# Side-chain replacements in a nanobody against a bacterial antibiotic biosynthesis monooxygenase

The target, antibiotic biosynthesis monooxygenase: MDFQDFLRHQFAHVVIGEFKPGKFETAKKLYEEAVLTYKEGFKGAYLLQEPGTDKGISVIFWENVEDMTANHSEAYQHILQQMMPLFAQPPQTTVYELVCEIQPASTED

The starting nanobody, numbered sequentially rather than by an antibody scheme: EVQLVESGGGLVQAGGSLRLFCAASGFTISDYAIAWLRQAPGKRREWVAYIFSDDFKFYADSVRDRFTISRDNAKNTVSLQMNSLKPEDTAIYFCAAALDPFDVSSENEILYQHWGQGTQVTVSS

All structures and effects on binding described here were inferred by computation, and none was measured.

## Asp103Gln

In the starting design, which served as the first reference, Asp103 of the binder's CDR3 loop formed a hydrogen bond with target His13. Replacing it with glutamine left the score about level, and aspartate was kept.

Gln103 bonded to the backbone of target Met68 instead, while the backbone of binder Phe102 picked up His13. Among other shifts, binder Ser105 lost its hydrogen bond to target Pro91. The gains and losses may have cancelled out.

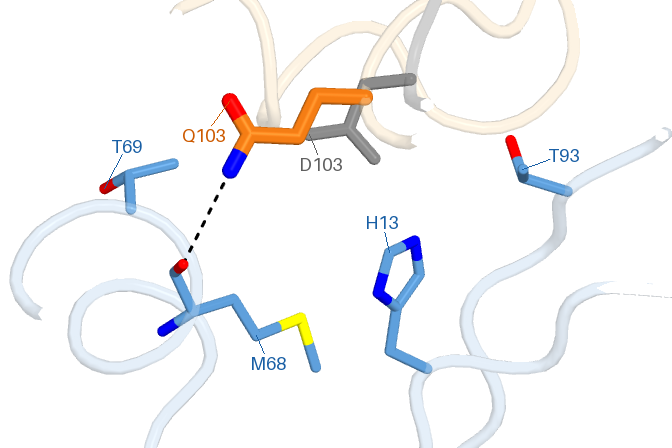
Asp103Gln, with the old side chain in gray, the new one in orange, and target His13, Met68, Thr69 and Thr93 in blue. Dashes in these pictures mark polar contacts in a single prediction; the text counts only contacts that most of the models share.

## Asp100Val

Binder Asp100 lay against target Tyr76 and hydrogen-bonded to it. With valine in its place, the modelled interaction got far weaker, and the variant was dropped.

No reliable pose emerged, so there were no new contacts to read. Valine's branched, nonpolar side chain cannot form hydrogen bonds, which suggested that the Tyr76 bond, or the loop shape that aspartate allowed, was important.

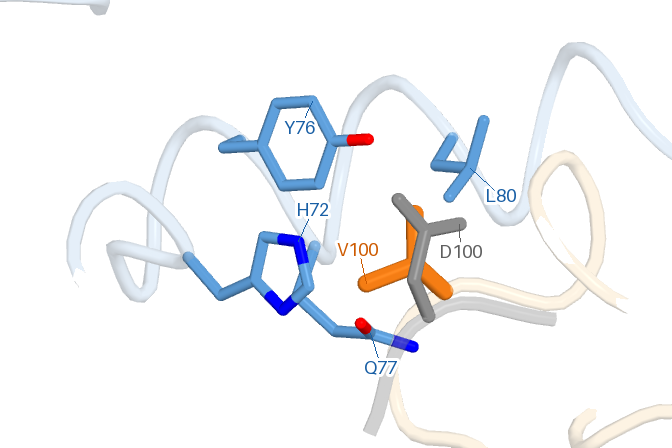
Asp100Val beside target His72, Tyr76, Gln77 and Leu80.

## Asp31Asn

This replacement removed a negative charge from the binder's CDR1, where Asp31 had no consistent contact with the target. The variant scored much like the reference and was not adopted. Asn31 found no lasting partner either, probably because the position lay too far from the interface.

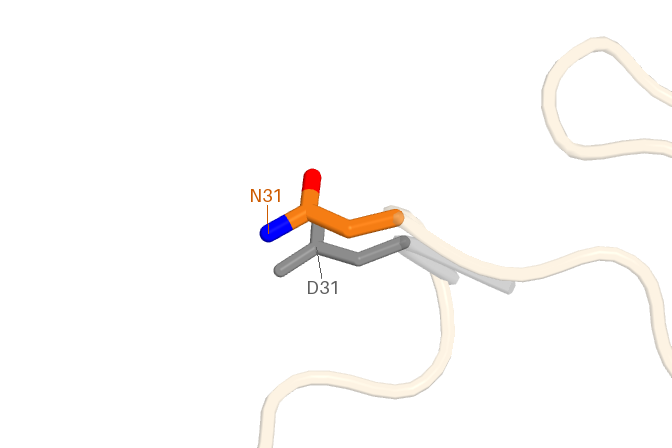
Asp31Asn, with no target residue near enough to draw.

## Tyr50Phe

Tyr50, in the binder's CDR2, rested on target Pro90. Removing its hydroxyl to give phenylalanine made little difference to the modelled interaction, so tyrosine stayed. Phe50 only grazed target Met84 and Pro90, implying that neither the hydroxyl nor close packing from this position contributed much.

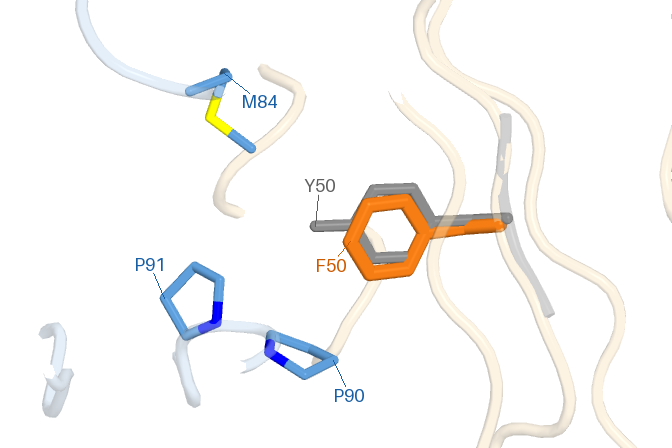
Tyr50Phe near target Met84, Pro90 and Pro91.

## Ile110Val

Binder Ile110 in CDR3, which touched target Val65, was shortened to valine. By the score, the variant was comparable to the reference, which remained in place.

Val110 still reached Val65, so the missing methyl group was apparently dispensable. Elsewhere, binder Phe52 gained a contact with target Leu80, and binder Tyr50 lost its contact with target Pro90.

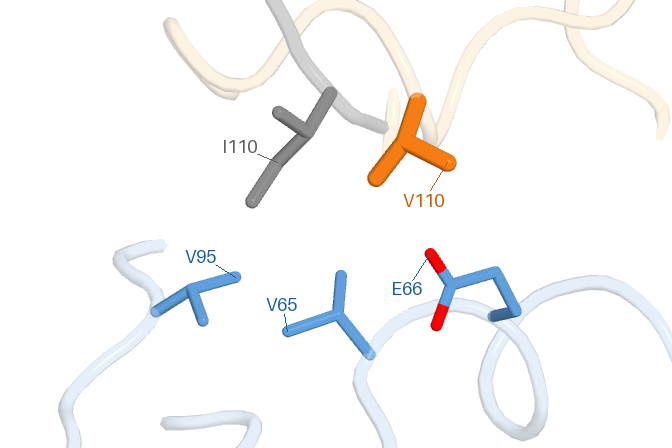
Ile110Val with target Val65, Glu66 and Val95.

## Ser105Thr + Asn108Gln

Two of the binder's CDR3 residues changed together. Ser105 had hydrogen-bonded to the backbone of target Pro91, while Asn108 had only brushed target Thr94 and Val95. The variant was superior by the score and became the reference.

Thr105 preserved the Pro91 bond. Gln108 settled against Thr94 and Val95 and added a hydrogen bond to the Val95 backbone. Glutamine is one methylene longer than asparagine, which plausibly brought its amide within reach of this target strand, although neither replacement was tested alone.

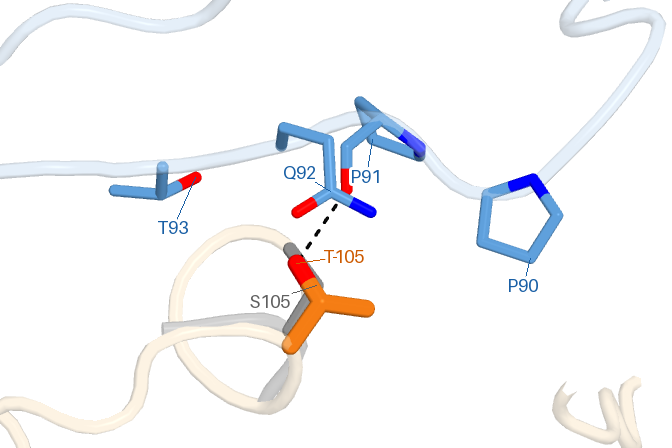
Ser105Thr alongside target Pro90, Pro91, Gln92 and Thr93.

## Phe58Leu + Leu99Gln

Binder Phe58 in CDR2 sat against target Pro90, and binder Leu99 in CDR3 met target His72 through both packing and a backbone hydrogen bond. When they became leucine and glutamine respectively, the modelled interaction got weaker, and the pair was discarded.

Leu58 still touched Pro90. Gln99 stayed against His72, but its backbone bond now went to target Gln77. Aromatic rings often pack well on proline, so losing the ring may have been costly, though the change at position 99 could also have been responsible.

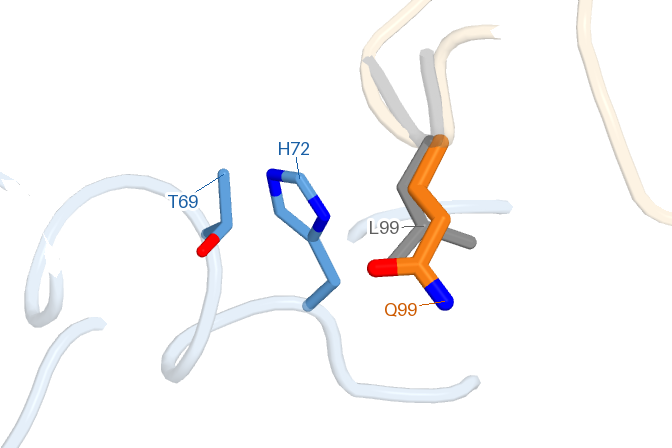
Leu99Gln next to target Thr69 and His72.

## Asp31Asn with Thr105 and Gln108 in place

Binder Asp31, still without a regular target partner, was again changed to asparagine. The score hardly moved, and aspartate was retained. Asn31 again formed no persistent contact, consistent with a position outside the interface.

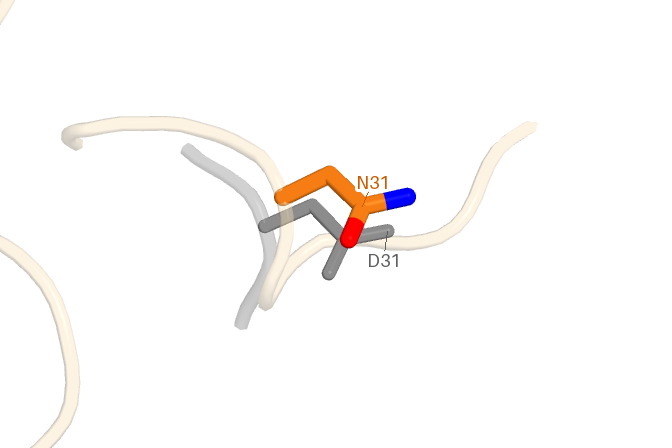
Asp31Asn, with no target residue within drawing distance.

## Ile110Phe

Binder Ile110, in contact with target Val65, was this time replaced by the larger phenylalanine. The modelled interaction got stronger, and Phe110 was carried forward.

The ring spanned target Val65 and Val95, linking a helix residue to a strand residue. Since valine had changed little here, the benefit likely came from covering more of this nonpolar surface. The binder's CDR2 also gained contacts: Phe52 with target Leu80, Phe56 with target Met84, and Phe58 with target Gln89.

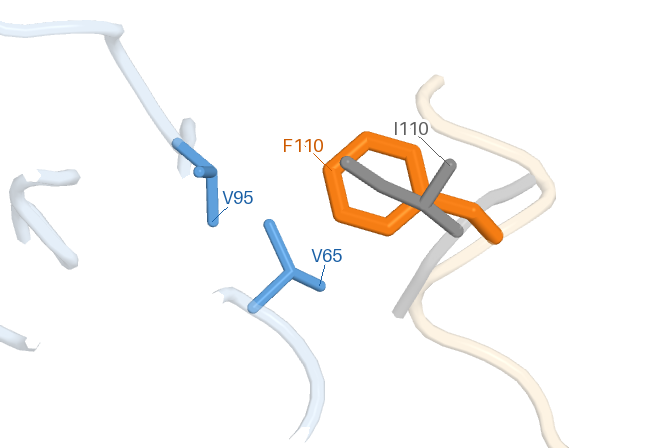
Ile110Phe with target Val65 and Val95.

## Phe52Arg + Leu111Phe

Arginine replaced binder Phe52, which had lain against Leu80, Gln81 and Met84 on a target helix, and phenylalanine replaced binder Leu111 in CDR3, which had touched target Val95. This variant was far inferior by the score and was set aside.

The complex could not be modelled with confidence. Arginine may have put a charge against a largely nonpolar surface, or a second ring beside binder Phe110 may have crowded Val95. The paired change could not separate these possibilities.

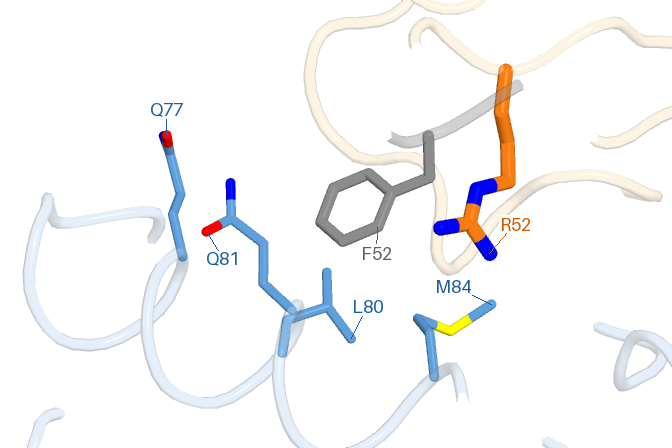
Phe52Arg near target Gln77, Leu80, Gln81 and Met84.

## Phe102Thr

Binder Phe102 in CDR3 nestled among target Val15, Leu80, Met83, Met84, Phe87 and Pro91, and its backbone hydrogen-bonded to target Thr93. Exchanging it for the small, polar threonine left the modelled interaction about as strong as before. The reference kept phenylalanine.

Thr102 retained only the Val15 and Pro91 contacts and the backbone bond, and binder Asp100 stopped packing against target Tyr76. Giving up so much nonpolar contact would normally carry a cost, and the contacts did not explain why it was tolerated.

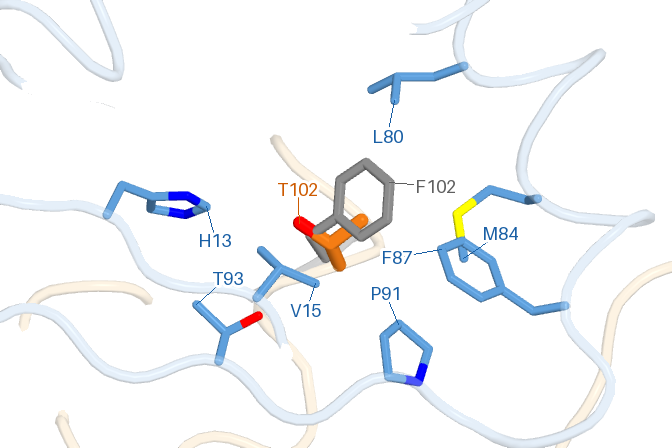
Phe102Thr among target His13, Val15, Leu80, Met84, Phe87, Pro91 and Thr93.

## Phe58His + Phe110Val

Binder Phe58 had covered target Gln89 and Pro90, and binder Phe110 had bridged target Val65 and Val95. With histidine and valine at these positions, the variant was inferior by the score, so both phenylalanines stayed.

His58 kept only Pro90, Val110 kept only Val65, and binder Phe52 lost target Leu80. Undoing the bridge at position 110 was a plausible cause, given the earlier gain from that ring, but the more polar histidine may have contributed too.

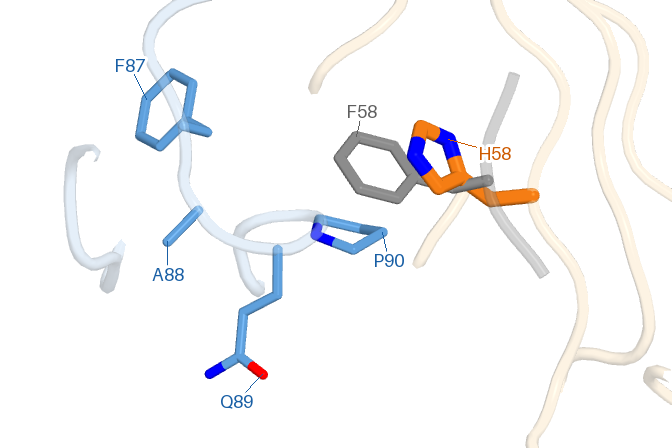
Phe58His beside target Phe87, Ala88, Gln89 and Pro90.

## Tyr50Asp + Leu99Thr

In the reference, binder Tyr50 made only glancing contact with target Met84, Pro90 and Pro91, while binder Leu99 had its packing and backbone bond with target His72. Introducing aspartate and threonine produced no clear change in the score, and neither was kept.

Asp50 had no stable target contact, whereas Thr99 both touched and hydrogen-bonded to His72. Binder Ser53 gained a bond to target Gln81 and binder Gln113 reached target Thr69, while binder Phe52 drew away from target Leu80 and Gln81. These shifts may have offset one another.

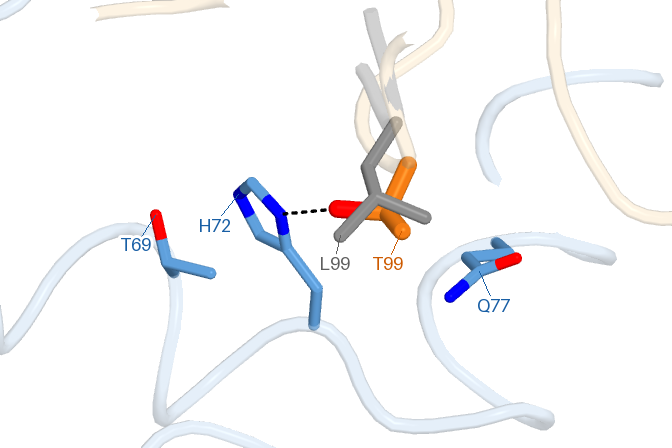
Leu99Thr with target Thr69, His72 and Gln77.

## Asp103Glu

Glutamate kept the charge of binder Asp103, the hydrogen-bond partner of target His13, but lengthened the side chain. The modelled interaction got weaker, and the replacement was rejected.

Glu103 still bonded to His13, and binder Phe52 lost target Leu80, a contact also lost in the previous variant without a penalty. The contacts therefore offered little explanation. Nor could length alone account for it, as the equally long glutamine had been tolerated in the starting design. Perhaps the longer side chain placed the charge less favorably.

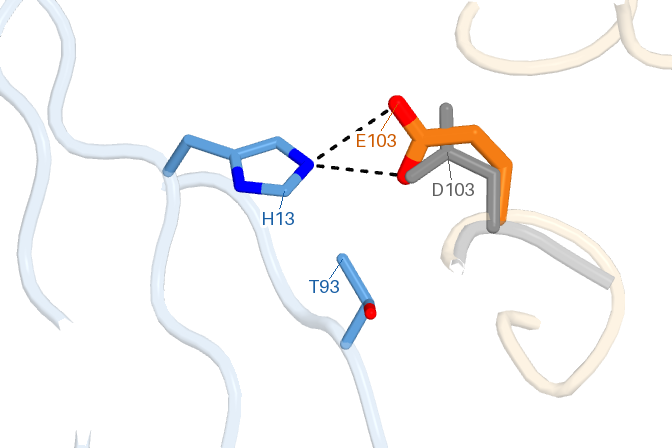
Asp103Glu near target His13 and Thr93.

## Phe52Leu

Binder Phe52, against target Leu80, Gln81 and Met84, was replaced by leucine. The result was roughly a tie by the score, leaving the reference unchanged.

Leu52 held only Met84, while binder Asp54 came into contact with Gln81. A smaller nonpolar side chain seemed sufficient here, so loss of the ring alone was unlikely to explain the earlier result with Phe52Arg + Leu111Phe.

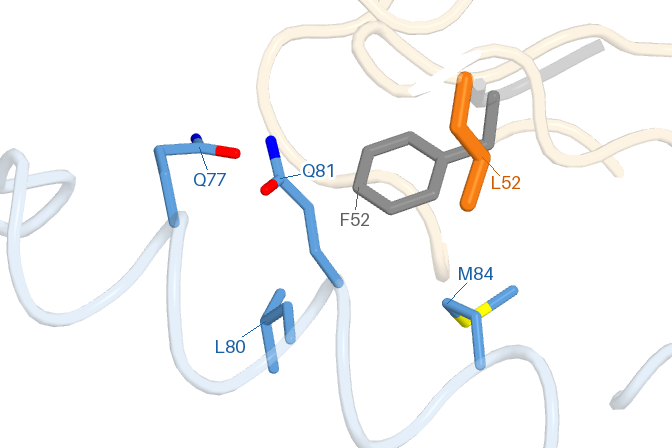
Phe52Leu alongside target Gln77, Leu80, Gln81 and Met84.

## Ser53Thr

Binder Ser53 in CDR2 had no sustained contact with the target in the reference. Adding a methyl group to make threonine gave a variant that was superior by the score, and it became the reference.

Thr53 hydrogen-bonded to target Gln81, and binder Asp54 packed against the same residue. Binder Thr105 gained packing with target Pro91, while binder Phe52 gave up target Leu80 and Gln81. Serine had made a Gln81 bond in one earlier variant, so threonine's branching may have helped by holding the hydroxyl in a suitable orientation.

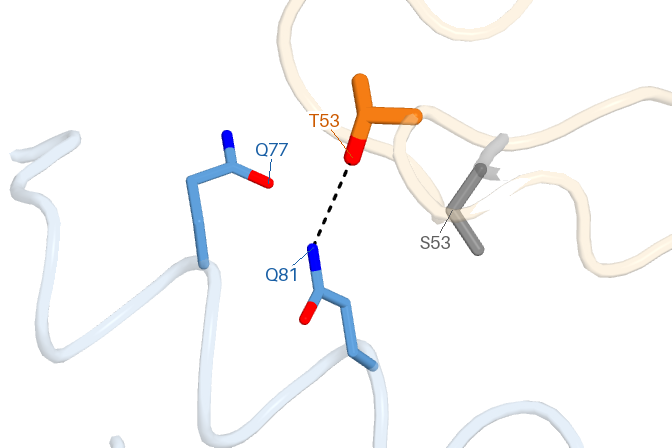
Ser53Thr near target Gln77 and Gln81, with the old binder laid onto the new pose.

## Ser53Thr + Ser105Thr + Asn108Gln + Ile110Phe

The best design overall combined these four replacements. It was far superior to the start by the score, and its interface was predicted with confidence.

Final sequence: EVQLVESGGGLVQAGGSLRLFCAASGFTISDYAIAWLRQAPGKRREWVAYIFTDDFKFYADSVRDRFTISRDNAKNTVSLQMNSLKPEDTAIYFCAAALDPFDVTSEQEFLYQHWGQGTQVTVSS

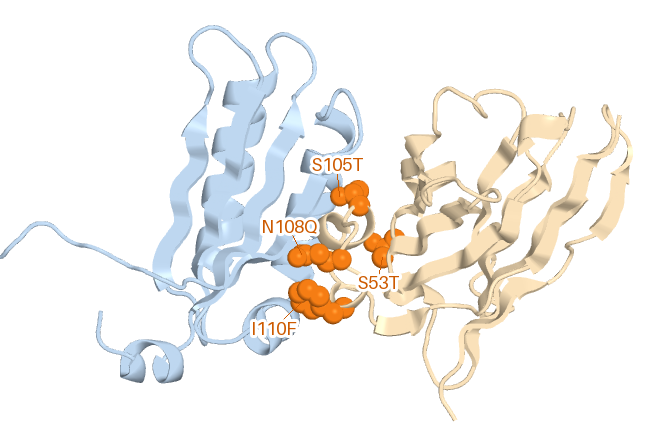
The whole final complex, with the target in pale blue, the binder in pale orange, and side chains that differ from the start as orange spheres.

## What this target wants from a binder

The predictions favored a CDR3 that combined nonpolar coverage with well-placed hydrogen bonds. Binder position 110 did best with an aromatic ring spanning target Val65 and Val95, with binder Leu111 also against Val95. Binder Thr105, Ser106 and Gln108 bonded to the target backbone at Pro91, Thr93 and Val95, although Thr105 and Gln108 were supported only as a pair and Ser106 was never varied. Short acidic side chains suited binder positions 100 and 103, facing target Tyr76 and His13. Binder Phe102 occupied a broad nonpolar site, yet threonine served about equally well, so extensive contact did not prove a side chain essential.

In the binder's CDR2, the predictions favored threonine at 53 for target Gln81, accepted phenylalanine or leucine at 52 against target Met84, and leaned toward phenylalanine at 58 over target Pro90. Binder positions 31 and 50 appeared tolerant of the changes tried.

The clearest replacements to avoid were Asp100Val, with a large predicted penalty, and Asp103Glu, despite its conservative chemistry. Phe52Arg + Leu111Phe was strongly disfavored, and Phe58Leu + Leu99Gln and Phe58His + Phe110Val also weakened the modelled interaction, though no single member of these pairs could be assigned the loss.